Side-chain edits in a nanobody designed against Acinetobacter SecB

The target was the protein-export chaperone SecB from Acinetobacter.

Target sequence: MNIQLTSTKTLFLKVQPPQDDSIEQEEKFSFDYQVEYPESIKNKFIIVIKSLIEHKSGYHLDTIFLAEFKIDSDINDEFKSSKFPFVNAPAIAYPFFRTFIASTLVNCGLEVMYLPSVNFEAMYKKKKENSV

Starting nanobody, numbered sequentially along the chain: EVQLVESGGGLVQPGGSLRLSCAASGSLRLIVSMAWYRQAPGKGRELVAGIGFFDRTNYADSVKGRFTISRDNAKNTLYLQMNSLRPEDTAVYYCAFEKLSLEELELYDYWGQGTLVTVSS

Predicted structure:
């Protein structure tokens, strides 16, 4: 089974300057992802990454980042229940997302944040436990 | 498709309270934000309150401390609790949901029909 990243797209980016509050804030990175299957294409799927960055400067970045993948055959229920879309694909996509965030911060004149490593297998287990 | 239906509007005296509800139906899997907007006669539509990524809320300065946005996931319902109402809060109130379209890879807005709030003695 081969999964291949075919494209990425930043669908949404909001960069919001600090409010009038002068309270110093800790940096925070909120991250989640979903696996989605377009009805019109049988051999592609999309990793949808949502994030919120609360930068120490008080800036907030809200992001929706898409990573499109292709597989060798039509996607079936066996594939959908496997680790490929839930672990391997987001692990391939995440470095591209990290690079996008880093360059966005630089282009906004903000200090770079080093985003943490993500344990996608642990996230997968939580998503399975919460899925109904 | 998403369908949104507002309720709870009406006539209220200054200083009073109202609670607006927005019942959502349809496919809610890819909803990324929810908000209340309002439009007074002769004015543009303005954001009142929103719930964004990771349940972070925001409010227009004119309503901070008086209005509270909340949601009930079990009922798929968005609420706006409006306290200490003023005549300038008179408007048609709309709920709006933002949803990702996988077919077009775009964010689309879905709007309710609106509910009228009149604050008058």
């Amino acid at each position: 089974m081969n999964i291949q990243l075919t494209s990425t797209k930043t669908l949404f980016l909001k960069v919001q300057p600090p409010q009038d509050d002068s309270i110093e804030q800790e940096e925070k990175f909120s991250f989640d992802y979903q696996v989605e299957y377009p009805e019109s294409i049988k051999n592609k799927f999309i990793i949808v990454i949502k994030s919120l960055i609360e930068h120490k400067s008080g800036y907030h970045l809200d992001t929706i980042f898409l990573a499109e993948f292709k597989i060798d055959s039509d996607i079936n229920d066996e594939f959908k229940s496997s680790k490929f879309p839930f672990v391997n694909a987001p692990a391939i996509a995440y470095p591209f997302f990290r690079t996008f965030i880093a360059s966005t911060l630089v282009n906004c004149g903000l200090e770079v944040m080093y985003l943490p490593s993500v344990n996608f297998e642990a996230m997968y287990k939580k998503k399975k436990e919460n899925s109904v | 498709e998403v369908q949104l239906v507002e309720s709870g509007g009406g006539l209220v005296q200054p200083g009073g309270s109202l609670r607006l509800s927005c019942a959502a139906s349809g496919s809610l899997r890819l909803i990324v934000s929810m908000a209340w907007y309002r439009q007074a006669p002769g004015k543009g539509r303005e954001l009142v309150a929103g719930i964004g990524f990771f349940d972070r809320t925001n409010y227009a300065d004119s309503v901070k401390g008086r209005f509270t946005i909340s949601r009930d996931n079990a009922k798929n319902t968005l609420y706006l609790q409006m306290n200490s109402l003023r005549p300038e809060d008179t408007a048609v109130y709309y709920c709006a949901f933002e949803k990702l379209s996988l077919e077009e890879l775009e964010l689309y807005d879905y709007w309710g029909q609106g509910t009228l709030v009149t604050v008058s003695s």

All structures and binding effects described here were computed rather than measured.

Step 1. L102I, in CDR3, was predicted to enhance affinity and was carried forward. Leu102 had rested against target Glu36, whereas Ile102 also reached Pro38 and Ile46. Binder Glu103 gained contact with target Pro38, although binder Leu105 lost its backbone hydrogen bond to target Lys9. A side chain that branches close to the backbone may fit this junction of strands and loop better.

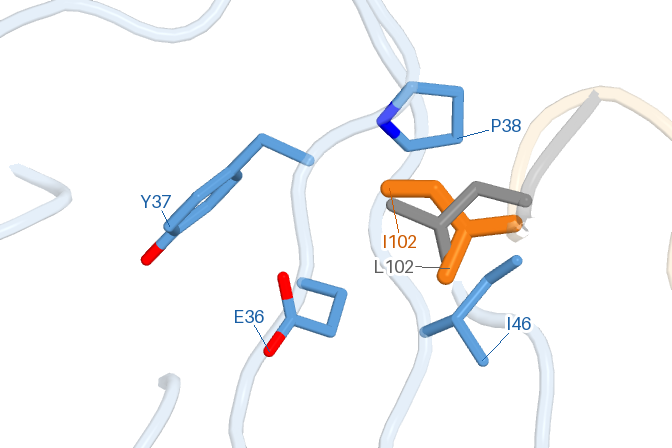
L102I beside target Glu36, Tyr37, Pro38 and Ile46, with the old side chain in gray, the new one in orange and target residues in blue. Here and below, any dashes link polar atoms that lie close in one sampled model; only those that persist from model to model count as bonds in the text.

Step 2. With E103L, the modelled complex seemed more loosely bound, and the parent was kept. In CDR3, Glu103 had hydrogen-bonded to a target loop, at Ser40 and the backbone of Glu39 and Ser40. Leucine only grazed Pro38 and Glu39 of that loop, and its inability to accept hydrogen bonds probably explains the loss.

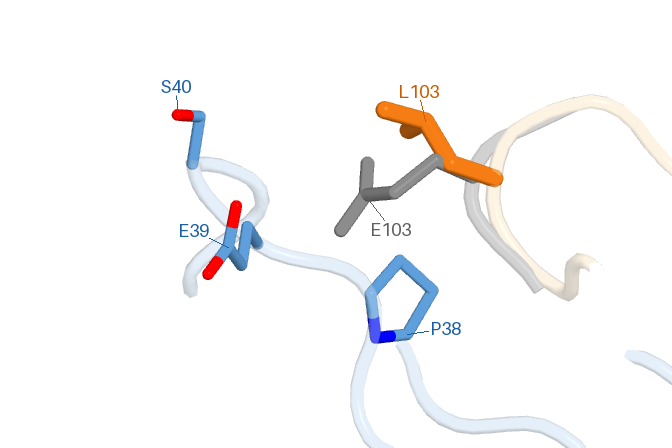
E103L beside target Pro38, Glu39 and Ser40.

Step 3. Predicted affinity after L30N, in CDR1, was essentially unchanged, and the edit was not adopted. The leucine's contact with target Glu36 gave way to a hydrogen bond from asparagine to target Gln34. Binder Arg29 lost its bond to the backbone of target Val35, while binder Leu105 recovered its bond to target Lys9. These exchanges may have roughly cancelled.

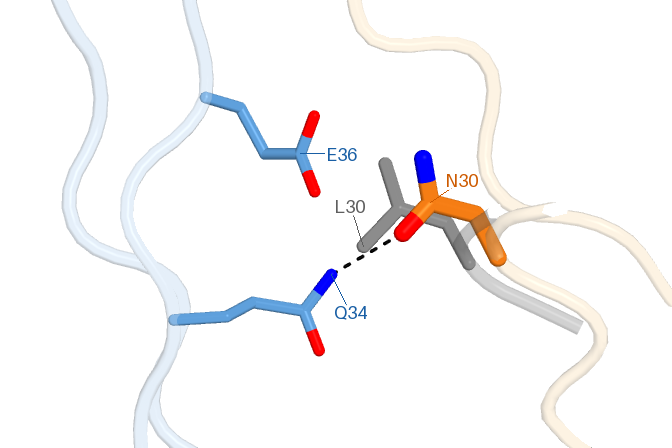
L30N with target Gln34 and Glu36.

Step 4. Introducing F54N and I102M together loosened the parent's predicted grip, so neither was retained. Phe54, in CDR2, had lain across the target strands at Ser30 to Asp32 and Lys50 to Leu52, whereas asparagine reached only Leu52. Binder Met102 exchanged target Pro38 for Val48. Loss of the broad aromatic surface is a plausible cause, but this step did not separate the edits.

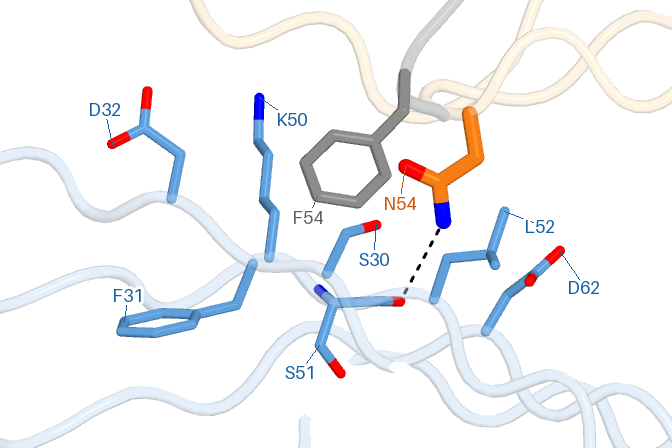
F54N among target Ser30 to Asp32, Lys50 to Leu52, and Asp62.

Step 5. E103K was computed to be an affinity-reducing edit and was discarded. Lysine made no lasting contact with the target, abandoning the loop from Pro38 to Ser40. Together with the leucine result, this suggests that length or polarity alone is insufficient here, and that the loop favors a hydrogen-bond acceptor such as a carboxylate.

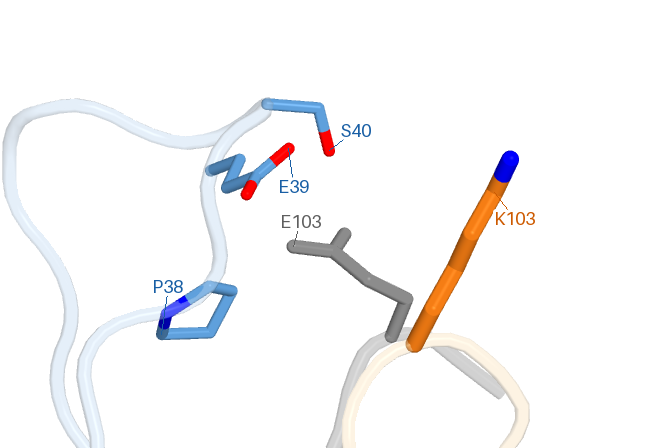
E103K next to target Pro38, Glu39 and Ser40.

Step 6. With F53A, in CDR2, the modelled complex seemed about as tightly bound, and the parent stood. The ring had touched target Phe12, Lys50, Asp62, Thr63 and Ile64, while alanine scarcely reached Asp62. Hydrogen bonds appeared from binder Arg56 to target Gln16 and from binder Leu105 to target Lys9. Either these compensated, or the ring had contributed less than its footprint implied.

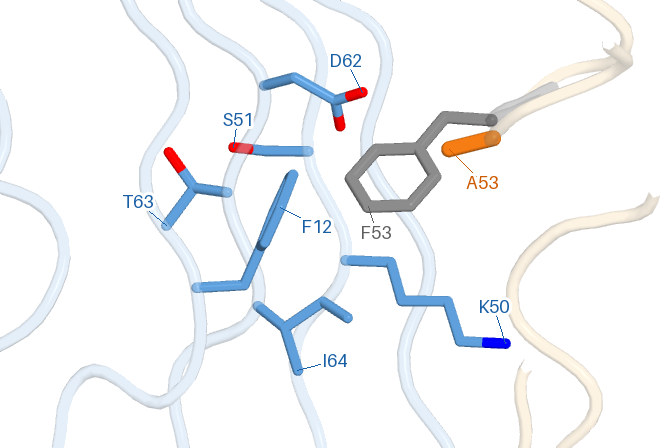
F53A with target Phe12, Lys50, Ser51 and Asp62 to Ile64.

Step 7. Computed affinity after I102V was about the same, and isoleucine stayed. Valine kept contact with target Glu36 but not Pro38 or Ile46, and the backbone bond from binder Leu105 to target Lys9 returned. Since valine shares isoleucine's beta branching, shape may have mattered more in the first step than the added contacts did.

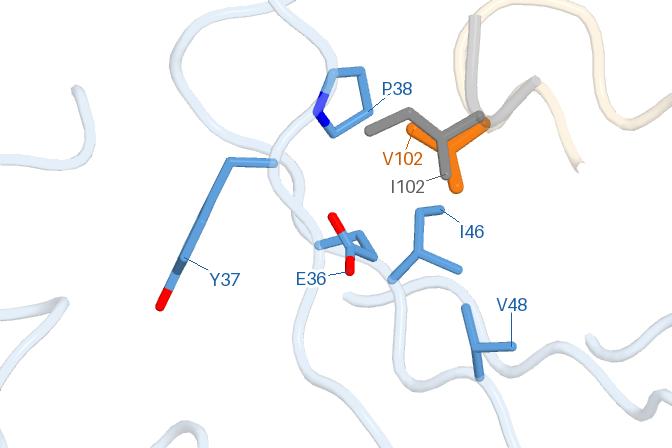
I102V beside target Glu36 to Pro38, Ile46 and Val48.

Step 8. Placing F54G on the parent weakened its predicted hold, and the edit was rejected. Glycine retained only a glancing contact with target Leu52, leaving the rest of the ring's patch uncovered. This edit isolated binder position 54 and supported a need for broad packing there, although glycine's backbone flexibility could also have contributed.

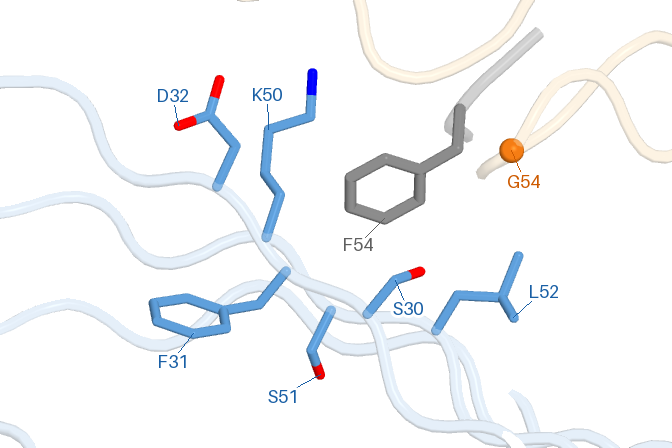
F54G over target Ser30 to Asp32 and Lys50 to Leu52.

Step 9. F53L was predicted to enhance affinity, and the variant became the parent. Leucine remained against target Lys50, Asp62 and Ile64 while giving up Phe12 and Thr63, and binder Leu105 regained its backbone bond to target Lys9. Alanine had also restored that bond without a net benefit, so a medium aliphatic side chain may preserve useful packing while fitting more easily than a ring.

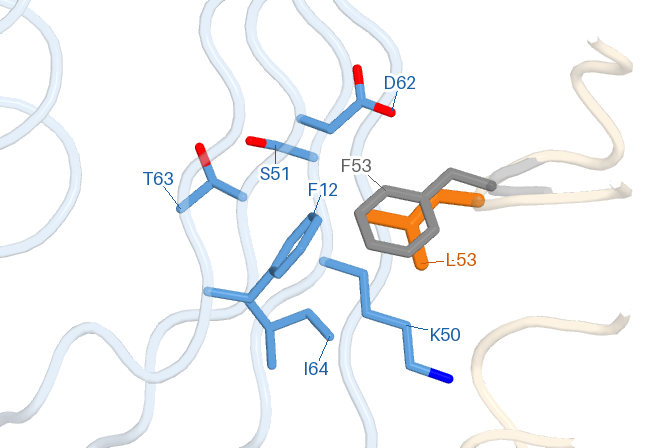
F53L among target Phe12, Lys50, Ser51 and Asp62 to Ile64.

Step 10. With R29Y and R56I, the modelled complex seemed more loosely bound, and both arginines were kept. In CDR1, Tyr29 replaced a salt bridge to target Glu36 with a hydrogen bond and packing. In CDR2, Ile56 still touched target Leu52 but lost both packing and hydrogen bonding with His60. Binder Ile102 also left target Ile46. Removing either arginine could have been responsible.

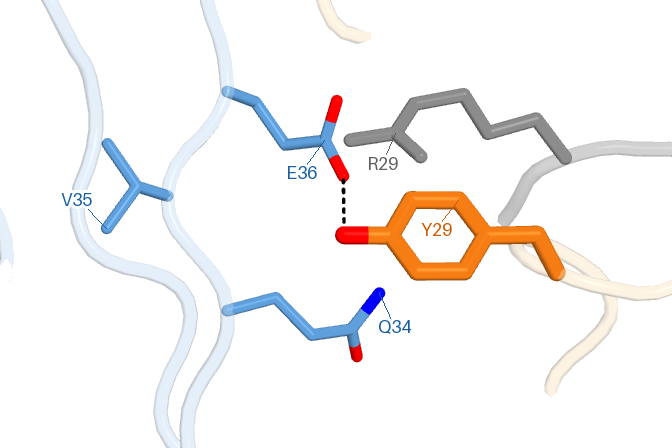
R29Y beside target Gln34, Val35 and Glu36.

Step 11. Predicted affinity after L107S was reduced, and the edit was dropped. Leu107, in CDR3, had covered target Leu11 and Phe12, whereas serine found no stable partner. Other CDR3 contacts shifted, including loss of the bond from Glu103 to the backbone of target Ser40. Serine was probably too small and polar to cover this hydrophobic patch and steady the binder loop.

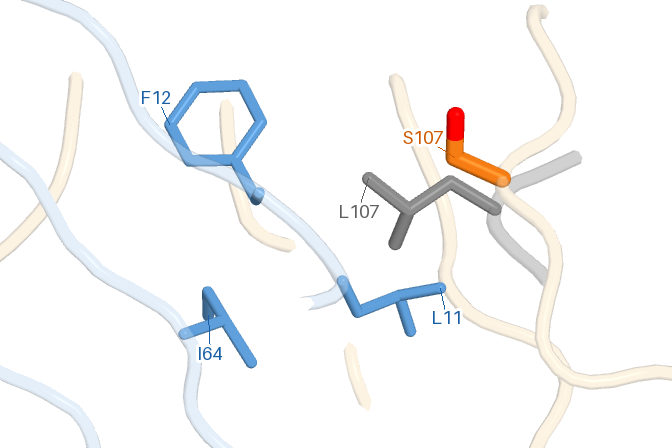
L107S with target Leu11, Phe12 and Ile64.

Step 12. Adding R56Y and L105I loosened the computed grip on the target, so the parent was retained. Binder Tyr56 preserved the contacts with target Leu52 and His60 and added a hydrogen bond to Gln19. Binder Ile105 lay against target Lys9 and Leu66 but lost Ile46 and the backbone bond to Lys9, and binder Leu53 parted from target Asp62. These losses may have outweighed the new bond, though neither edit was tested alone.

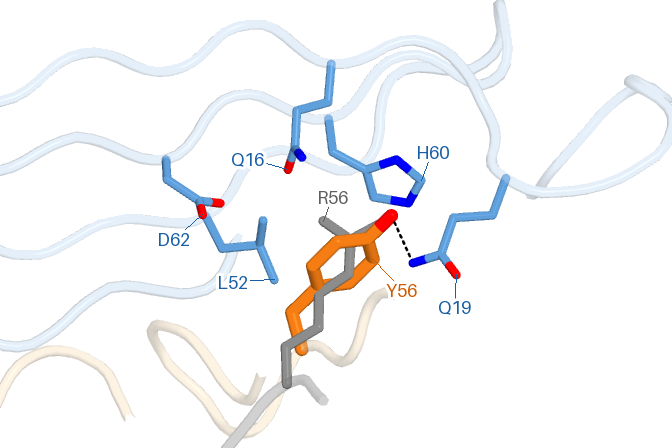
R56Y among target Gln16, Gln19, Leu52, His60 and Asp62.

Step 13. The combination of I102G and L105D was predicted to reduce affinity greatly and was discarded. The variant could not be placed reliably on the target, so its contacts are unknown. In the parent, these CDR3 side chains had together covered target Glu36, Pro38, Ile46 and Leu66. Removing one and charging the other plausibly undermined packing on a largely nonpolar surface.

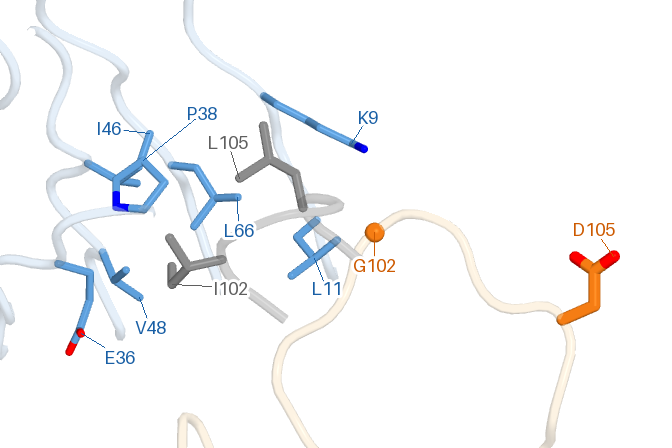
I102G and L105D laid onto the parent's pose, with target Lys9, Leu11, Glu36, Pro38, Ile46, Val48 and Leu66.

Step 14. With L100I and D109M, both in CDR3, the modelled complex seemed more tightly bound, and both edits were carried forward. Binder Ile100 kept target Leu11 but lost Val48, while neither aspartate nor methionine at binder position 109 engaged the target consistently. The contacts do not explain the gain, and it cannot be assigned to either edit.

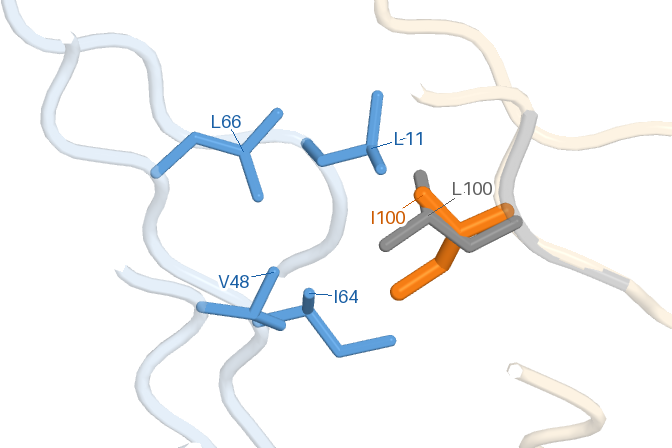
L100I beside target Leu11, Val48, Ile64 and Leu66.

Step 15. Expected affinity after L107I was effectively unchanged, and leucine stayed. Isoleucine covered the same target residues, Leu11 and Phe12, while binder Ile100 picked up target Ile64. Set against the serine result, this suggests that the position needs hydrophobic bulk but tolerates different branching.

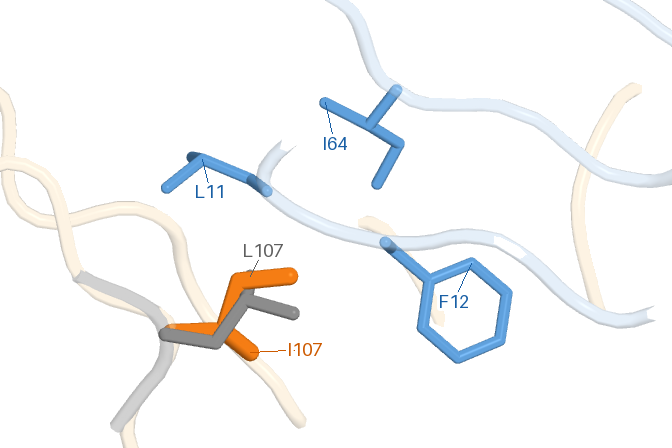
L107I next to target Leu11, Phe12 and Ile64.

Step 16. Grafting R56K and I100F onto the parent weakened its predicted hold, and neither was adopted. Binder Lys56 kept hydrogen bonds to target Gln16 and His60 and formed a salt bridge with Asp62, but no longer packed against His60. Binder Phe100 reached target Leu66 as binder Leu105 lost it. The ring may have displaced its neighbour, or lysine may have substituted poorly for arginine's flat guanidinium group.

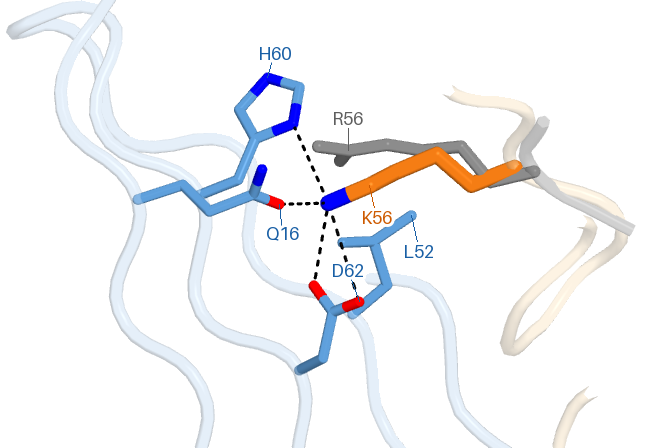
R56K with target Gln16, Leu52, His60 and Asp62.

Step 17. L105Q was computed to be roughly affinity-neutral, and the parent stood. Glutamine preserved the backbone bond to target Lys9 and the packing against Ile46 and Leu66, and added a hydrogen bond to target Glu68. Its methylene groups apparently stood in for leucine, while the new bond may only have repaid the cost of removing water from the amide.

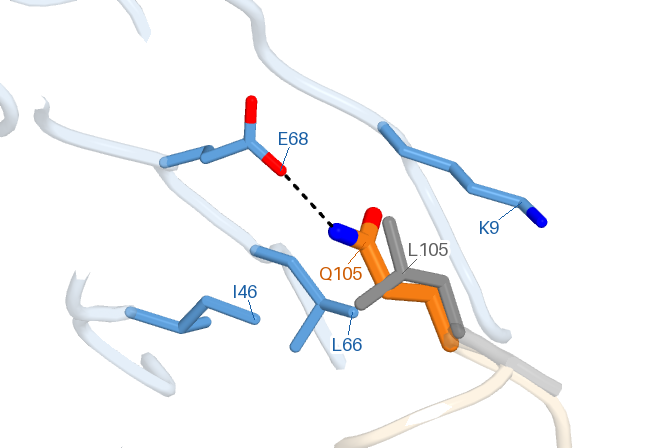
L105Q beside target Lys9, Ile46, Leu66 and Glu68.

The best design overall arose in step 14 and carried F53L, L100I, L102I and D109M. It was predicted to bind far better than the starting nanobody, with a confidently modelled interface.

Final sequence: EVQLVESGGGLVQPGGSLRLSCAASGSLRLIVSMAWYRQAPGKGRELVAGIGLFDRTNYADSVKGRFTISRDNAKNTLYLQMNSLRPEDTAVYYCAFEKISIEELELYMYWGQGTLVTVSS

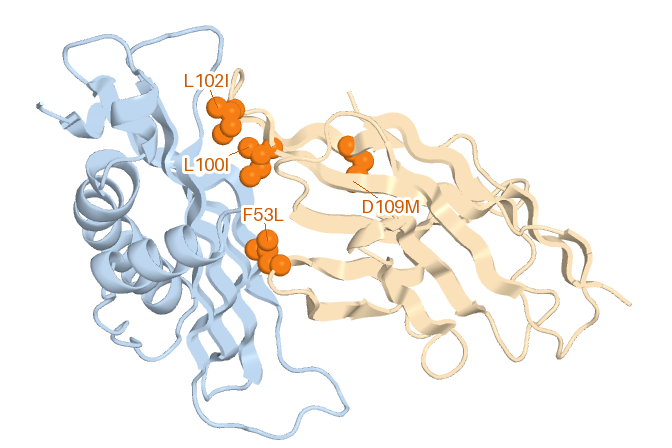
The final complex, with the target in pale blue, the binder in pale orange and side chains that differ from the start as orange spheres.

The predictions favor a binder that covers the SecB strands with hydrophobic side chains and places polar groups around them. The clearest requirements are a broad ring at binder position 54, a hydrogen-bond acceptor such as glutamate at 103 for the target's Glu39 and Ser40, and leucine or isoleucine at 107 for the target's Leu11 and Phe12. Leucine is preferred at binder position 53 and a beta-branched residue at 102, while 105 accepts leucine or glutamine and 30 accepts leucine or asparagine. Support for binder Arg29, Arg56, Ile100 and Met109 comes only from paired edits and is less certain. The predictions disfavor stripping the ring from binder position 54, placing leucine or lysine at 103, making 107 small and polar, and above all combining glycine at 102 with aspartate at 105.